# Nanobody design against a transglycosylase SLT domain protein

The target was a transglycosylase SLT domain protein from Gammaproteobacteria.

Target sequence: MFYASTTFFKDCFNNAARDYQLDANLLLAIAYRESAFKPNAINYVSPSSYAIGLMQIHSQNFNELARFGITDQQLREESCLNVYTCAYYLAKFR

Starting nanobody, numbered sequentially along the chain: QVQLVESGGGLVQAGGSLRLSCAASGFTVSDYYNAWYRQAPGKQRELVAAIFSDGSTKYADFVKGRFTISRGNAKNTVYLQMNSLSVEDTAVYYCATLIFGIEVGISSYWGQGTQVTVSS

The two are predicted to dock like this:
Amino acid sequence: MFYASTTFFKDCFNNAARDYQLDANLLLAIAYRESAFKPNAINYVSPSSYAIGLMQIHSQNFNELARFGITDQQLREESCLNVYTCAYYLAKFR
Amino acid sequence: QVQLVESGGGLVQAGGSLRLSCAASGFTVSDYYNAWYRQAPGKQRELVAAIFSDGSTKYADFVKGRFTISRGNAKNTVYLQMNSLSVEDTAVYYCATLIFGIEVGISSYWGQGTQVTVSS
């Protein structure tokens, strides 16, 4: 199920899933589909429409995240923050 | 209201040890993800060690068993015990935390950093 080389990301996924009461396998499936577990992935649709990191957090969320003090640079550089951010949005909308 | 204050840095000879402390206020450290990062001049900031709310830990490969992250819940403080230091460990060390929950949202907080300088 999991990539053997993603041990650090496994801890992020398991803990974020526990903390947000989600299925860890859902978070892993998203990371696999969105970035193939590449923490530095950036995908542009246009200069103002793009997605960042393991979970591909889309730029449409950046205004809200900025109110929480979370920048696009952090989403690129901090893999656990990226995973927790995805978990937050999944929990918010369930 | 959330505040992180690092201390314990300084000048140390290669092979020596330092213990960094990150005193936290405005939240309980054992409830959240806490990490130590470091940044040397001209380099990107990099993860050193992390401790999760359940107490599990993760270390960067360059740590090679030399560092230990822990927390003292009575003092609401996160620690980094650094042993067998080398000149390559010279950097500013930052503690960071994620505060999260369905009702409180998600926020990232950082201390101002503490300098570690390892001399040969």
């Amino acid at each position: 199920m999991f990539y053997a080389s993603t041990t650090f990301f496994k801890d992020c996924f398991n803990n974020a899933a526990r903390d947000y009461q989600l299925d860890a396998n859902l978070l892993l499936a998203i990371a696999y589909r969105e970035s193939a577990f590449k923490p530095n992935a950036i995908n542009y649709v246009s200069p103002s429409s793009y997605a960042i990191g393991l979970m591909q957090i889309h730029s449409q969320n950046f205004n809200e995240l900025a109110r929480f003090g979370i920048t696009d640079q952090q989403l690129r550089e901090e893999s656990c923050l990226n995973v927790y951010t995805c978990a937050y949005y999944l929990a918010k909308f369930r | 209201q959330v505040q992180l204050v690092e201390s314990g840095g300084g000048l140390v000879q290669a092979g020596g040890s330092l213990r960094l402390s990150c005193a936290a206020s405005g939240f309980t450290v054992s409830d959240y993800y806490n990490a130590w990062y470091r940044q040397a001049p001209g380099k990107q900031r990099e993860l050193v060690a992390a401790i999760f709310s359940d107490g599990s830990t993760k270390y960067a490969d360059f740590v090679k068993g030399r560092f230990t992250i822990s927390r003292g819940n009575a003092k609401n403080t996160v620690y980094l015990q650094m042993n067998s230091l080398s000149v390559e460990d010279t950097a500013v060390y930052y503690c960071a935390t994620l505060i999260f929950g369905i009702e409180v949202g998600i926020s990232s907080y950082w201390g101002q950093g503490t300098q570690v300088t390892v001399s040969s």

Every structure and binding effect described here was predicted by computation, not measured.

Round 1. The mutation D54S was made in CDR2 of the starting nanobody, where D54 lay against target R18 and formed a salt bridge with it. The mutant was expected to bind less avidly than the starting design, which remained the template (the best design so far). No reliable pose emerged, but losing the charge pair was a plausible cause.

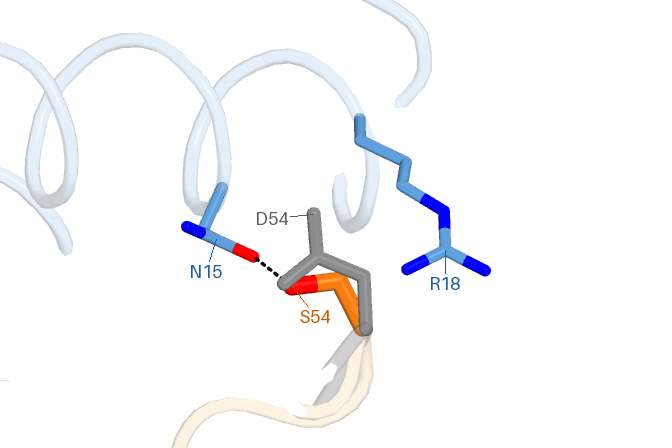
Binder mutation D54S near target N15 and R18, with the old side chain in gray, the new one in orange and target residues in blue. Throughout, dashed lines are the polar contacts of just the one model drawn; the text follows the consensus of the predictions, so the two can differ.

Round 2. S108R replaced a CDR3 serine that hydrogen-bonded to target Q74. Against the template, predicted binding came out far better, and the mutation was kept. R108 formed a salt bridge with target E78 and a backbone-to-backbone hydrogen bond with target F68, while binder Y37 also gained a hydrogen bond to E78. The long, positive side chain probably suited an acidic residue that serine could not reach.

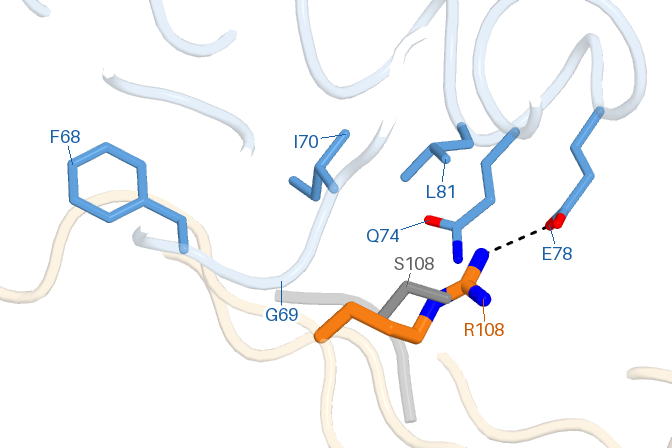
Binder mutation S108R with target F68, Q74 and E78.

Round 3. F52E and R108L were made together. In CDR2, F52 rested on target D11, C12, N15 and C80, while R108 paired with target E78. Introduced into the template, the mutations produced a large predicted loss in binding and were dropped. E52 hydrogen-bonded to target Y84 and L108 kept the backbone bond to target F68, but the salt bridges to target E78 and R18 both disappeared. Those losses, or an acid placed near target D11, could have been responsible.

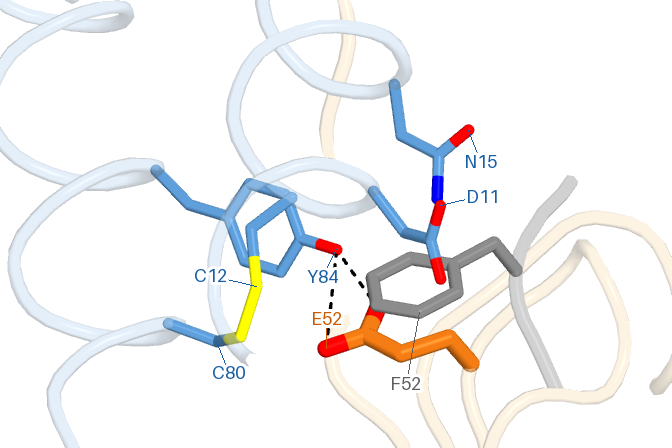
Binder mutation F52E with target D11, C12, N15, C80 and Y84.

Round 4. F52R and D54Y changed the same phenylalanine and the aspartate that bonded to target N15 and R18. With this pair, modelled binding weakened sharply, and the template stood. The complex could not be placed with confidence. Removing the salt bridge while putting two large side chains into CDR2 may have disrupted the loop's fit.

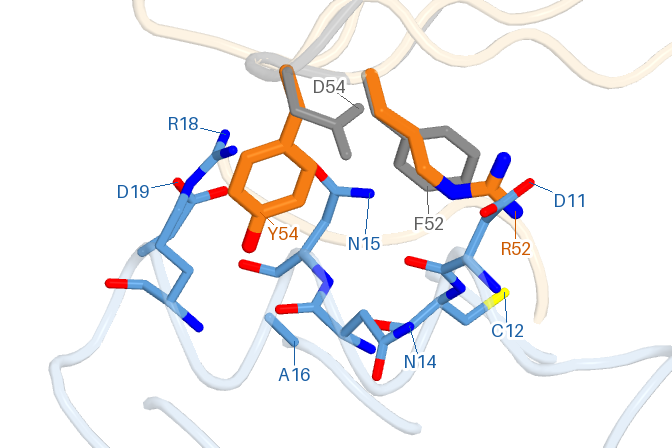
Binder mutations F52R and D54Y, laid onto the earlier pose, near target D11, N15 and R18.

Round 5. F52W enlarged the ring lying against target D11, C12, N15 and C80, and G101S replaced a CDR3 glycine whose backbone hydrogen-bonded to target Y20. This binder was expected to bind far less avidly than the template and was set aside. It had no dependable pose. Tryptophan may have been too bulky, or serine may have strained a turn that needed glycine.

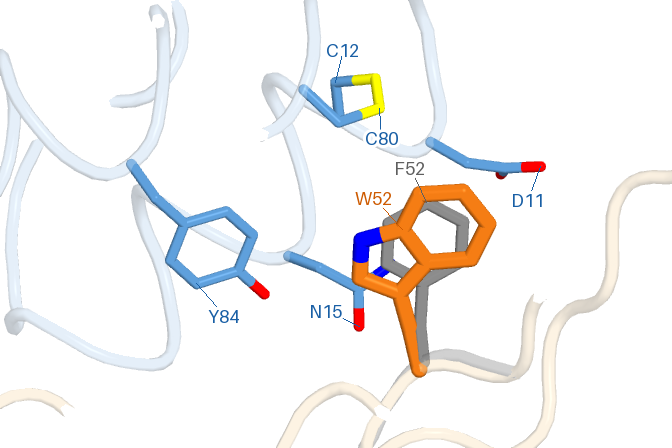
Binder mutation F52W, laid onto the earlier pose, near target D11, C12, N15 and C80.

Round 6. D54S was combined with K58M. Binder D54 bonded to target N15 and R18, whereas K58, also in CDR2, only grazed target F8. The prediction came out better than for the template, and both mutations were carried forward. S54 lost the salt bridge but still touched R18 and hydrogen-bonded to N15, as binder S56 now did too. M58 settled against target C12 and C80. Since D54S alone had hurt in round 1, methionine's nonpolar packing was the likelier source of the gain, although the template had changed in between and K58M was never tested alone.

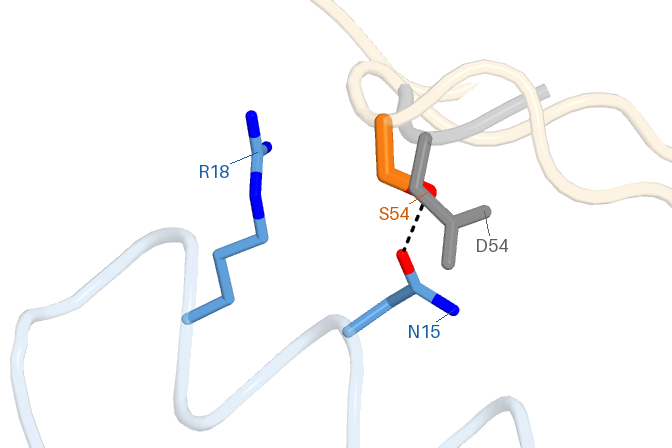
Binder mutation D54S beside target N15 and R18.

Round 7. T57H and Y59M altered the end of CDR2, where T57 brushed target D11 and Y59 had no lasting target contact. Introduced into the template, they produced essentially no change in predicted binding and were not kept. H57 still only brushed D11, and M59 found no steady partner, suggesting that neither side chain mattered much in this pose.

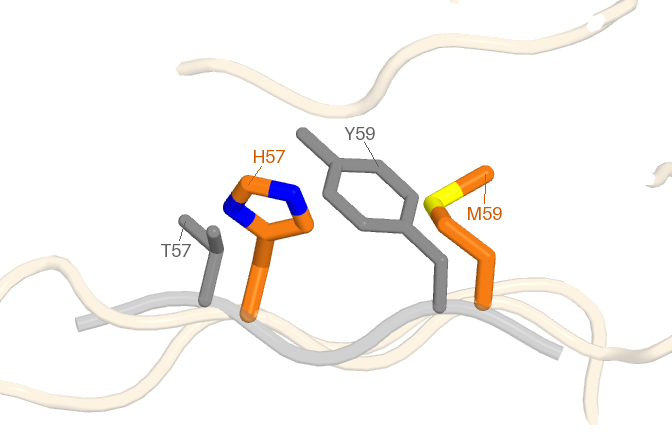
Binder mutations T57H and Y59M, with no target residue close enough to draw.

Round 8. Y59V changed only that tyrosine, which sat clear of the target. With Y59V, computed binding held about steady, and the template was retained. Valine made no persistent contact either, which likely explained the indifference.

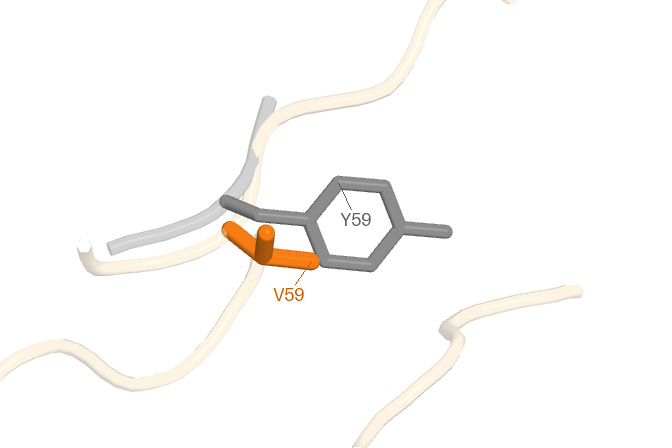
Binder mutation Y59V, with no target residue near enough to show.

Round 9. Y33R was paired with I106N. In CDR1, Y33 lightly touched target C80 and Y84, and in CDR3, I106 nestled against target I70, Y84 and Y88. The mutant was expected to bind much less avidly than the template and was discarded. No trustworthy pose was found. A polar amide and a charged side chain probably suited this largely hydrophobic surface poorly, though their effects could not be separated.

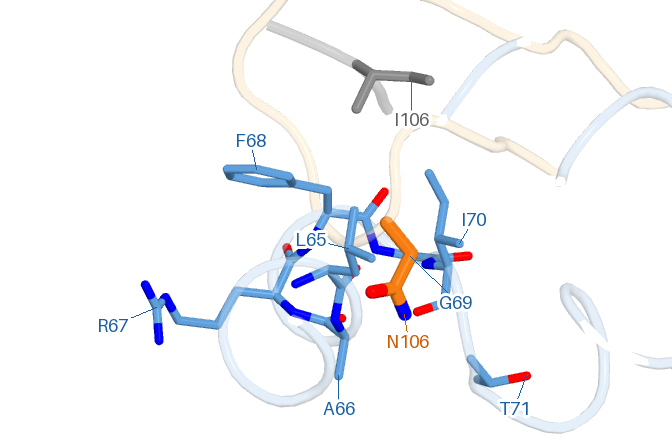
Binder mutation I106N, laid onto the earlier pose, near target F68, G69 and I70.

Round 10. F52S and I102L replaced the ring that contacted target D11, C12, N15, C80 and Y84, and a CDR3 isoleucine that touched target A91. Relative to the template, predicted binding was better, and this design became the new template. The pose shifted, bringing S52 against target F8 and L102 against target Y20 and Q21. Binder Y33 gained contact with F8 and a hydrogen bond to target E78, while binder S53 lost its bonds to target R18 and D19. A smaller residue at 52 may have let the nanobody reseat, but neither mutation was isolated.

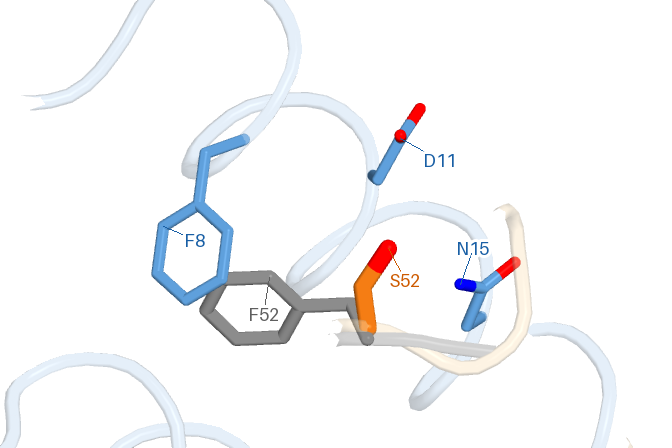
Binder mutation F52S, with the old binder laid onto the new pose, near target F8, D11 and N15.

Round 11. Y33F and L102R came next. Y33 now lay against target F8, E78, C80 and Y84 and hydrogen-bonded to E78, and L102 touched target Y20 and Q21. Introduced into the template, the pair produced a large loss in modelled binding and was rejected. F33 kept its contacts with F8 and C80 but lacked the hydroxyl to bond with E78, and R102 sat close to target R94. Both the missing hydrogen bond and repulsion between like charges may have contributed.

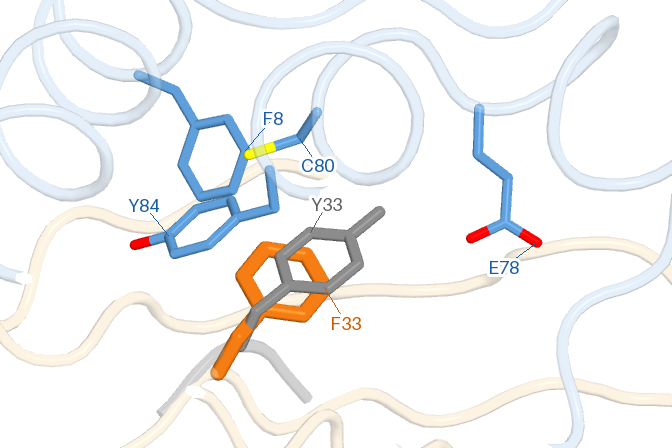
Binder mutation Y33F with target F8, E78, C80 and Y84.

Round 12. S52R and I106Y enlarged the serine touching target F8 and the isoleucine set among target F68, I70, Y84 and Y88. With these mutations, predicted binding weakened greatly, leaving the template unchanged. The pose was uncertain, so crowding at either site was only a possible explanation.

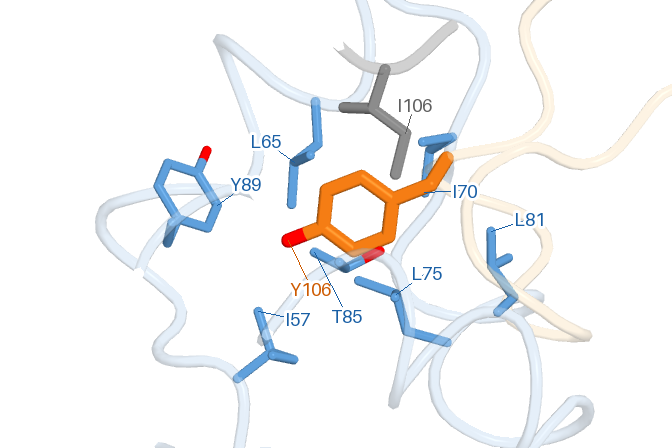
Binder mutation I106Y, laid onto the earlier pose, near target I70, L81 and T85.

Round 13. Y33R and M58K replaced the tyrosine bonded to target E78 and the methionine that, since the shift, lay against target F2, A4, F8 and F9. This binder was expected to bind far less avidly than the template and was not pursued. No convincing complex emerged. Both mutations put positive charge where uncharged side chains had covered aromatic target residues, probably a poor exchange.

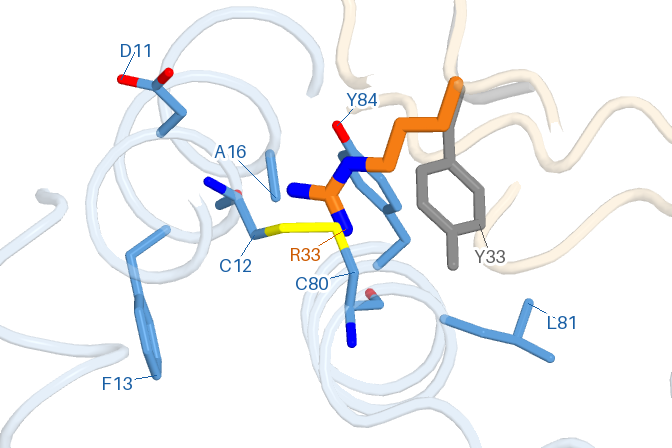
Binder mutation Y33R, laid onto the earlier pose, near target C80, L81 and Y84.

Round 14. I106V trimmed one carbon from the side chain that contacted target F68, I70, Y84 and Y88. The prediction was worse than for the template, so isoleucine stayed. V106 still reached F68, I70 and Y88 but no longer Y84. This single change suggested that the site needed to be filled closely, and that hydrophobic character alone was not enough.

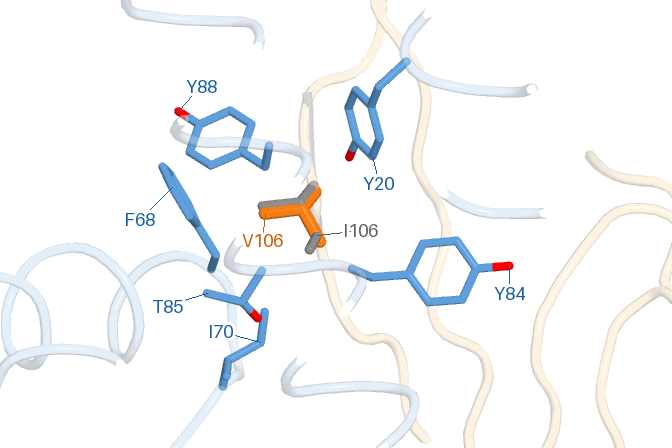
Binder mutation I106V among target F68, I70, Y84 and Y88.

Round 15. S56N was made with L98E. In CDR2, S56 touched target F8 and hydrogen-bonded to target D11, and in CDR3, L98 rested on target I70, L81 and Y84. Introduced into the template, they produced a large predicted loss in binding and were dropped. No pose could be assigned reliably. Burying a carboxylate among hydrophobic residues was a likely cost, though S56N may have added to it.

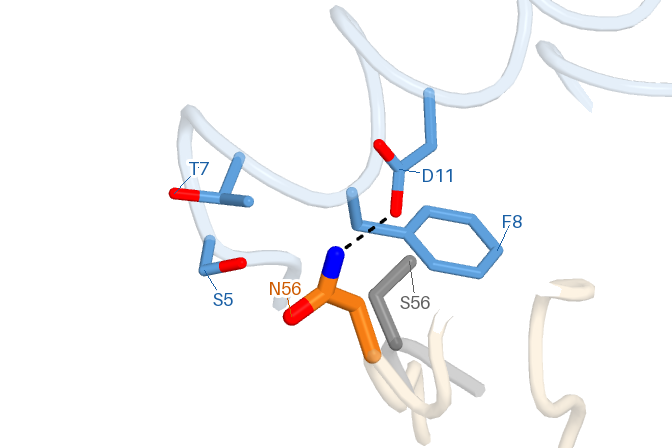
Binder mutation S56N with target S5, T7, F8 and D11.

Round 16. M58I and L98Q changed the methionine on target F2, A4, F8 and F9 and the leucine on target I70, L81 and Y84. With both, computed binding weakened markedly, and neither was kept. I58 retained methionine's partners, whereas Q98 touched only L81, and binder S52 also lost contact with F8. As in round 15, this pointed toward a polar residue at 98 as the problem, without clearing its companion mutation.

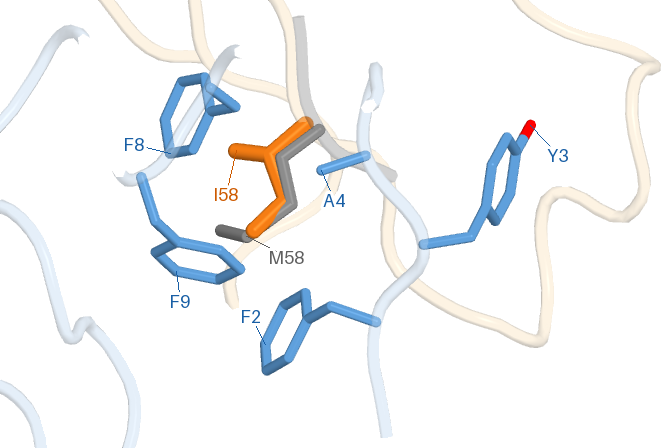
Binder mutation M58I with target F2, A4, F8 and F9.

The best design overall was the template from round 10, carrying F52S, D54S, K58M, I102L and S108R. It was predicted to bind far better than the starting nanobody, and its interface was modelled with confidence.

Final sequence: QVQLVESGGGLVQAGGSLRLSCAASGFTVSDYYNAWYRQAPGKQRELVAAISSSGSTMYADFVKGRFTISRGNAKNTVYLQMNSLSVEDTAVYYCATLIFGLEVGISRYWGQGTQVTVSS

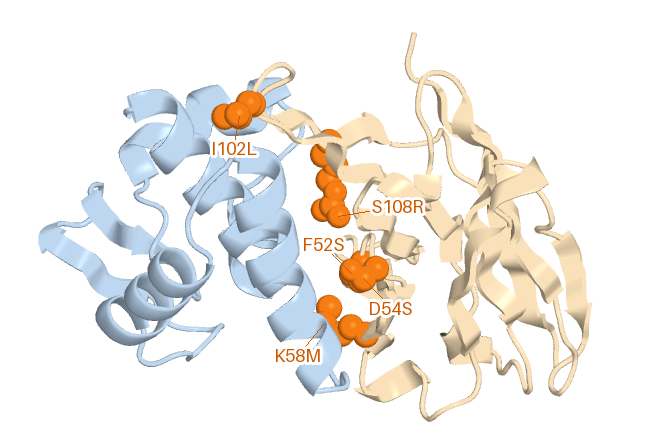
The whole final complex, with the target in pale blue, the binder in pale orange and side chains that differ from the start as orange spheres.

The predictions favored a binder that covered two hydrophobic areas of the target. Binder L98 and I106 filled the surface formed by target F68, I70, L81, Y84 and Y88, while binder M58 covered target F2, A4, F8 and F9. Target E78 served as a polar anchor, taking a salt bridge from binder R108 and hydrogen bonds from binder Y33 and Y37. Small, polar serines at binder positions 52, 54 and 56 fitted along target F8, D11 and N15, and binder F100 and L102 lay against target Y20. Binder position 59 tolerated change before the pose shifted, but afterward touched target Y3 and was not retested.

The predictions disfavored shortening binder I106. On the less direct evidence of paired mutations, they also argued against polar residues at binder positions 98 and 106, an aromatic ring at 106, charge or tryptophan at 52, positive charge at 33, 58 or 102, and giving up the Y33 hydroxyl or the R108 charge that engaged target E78.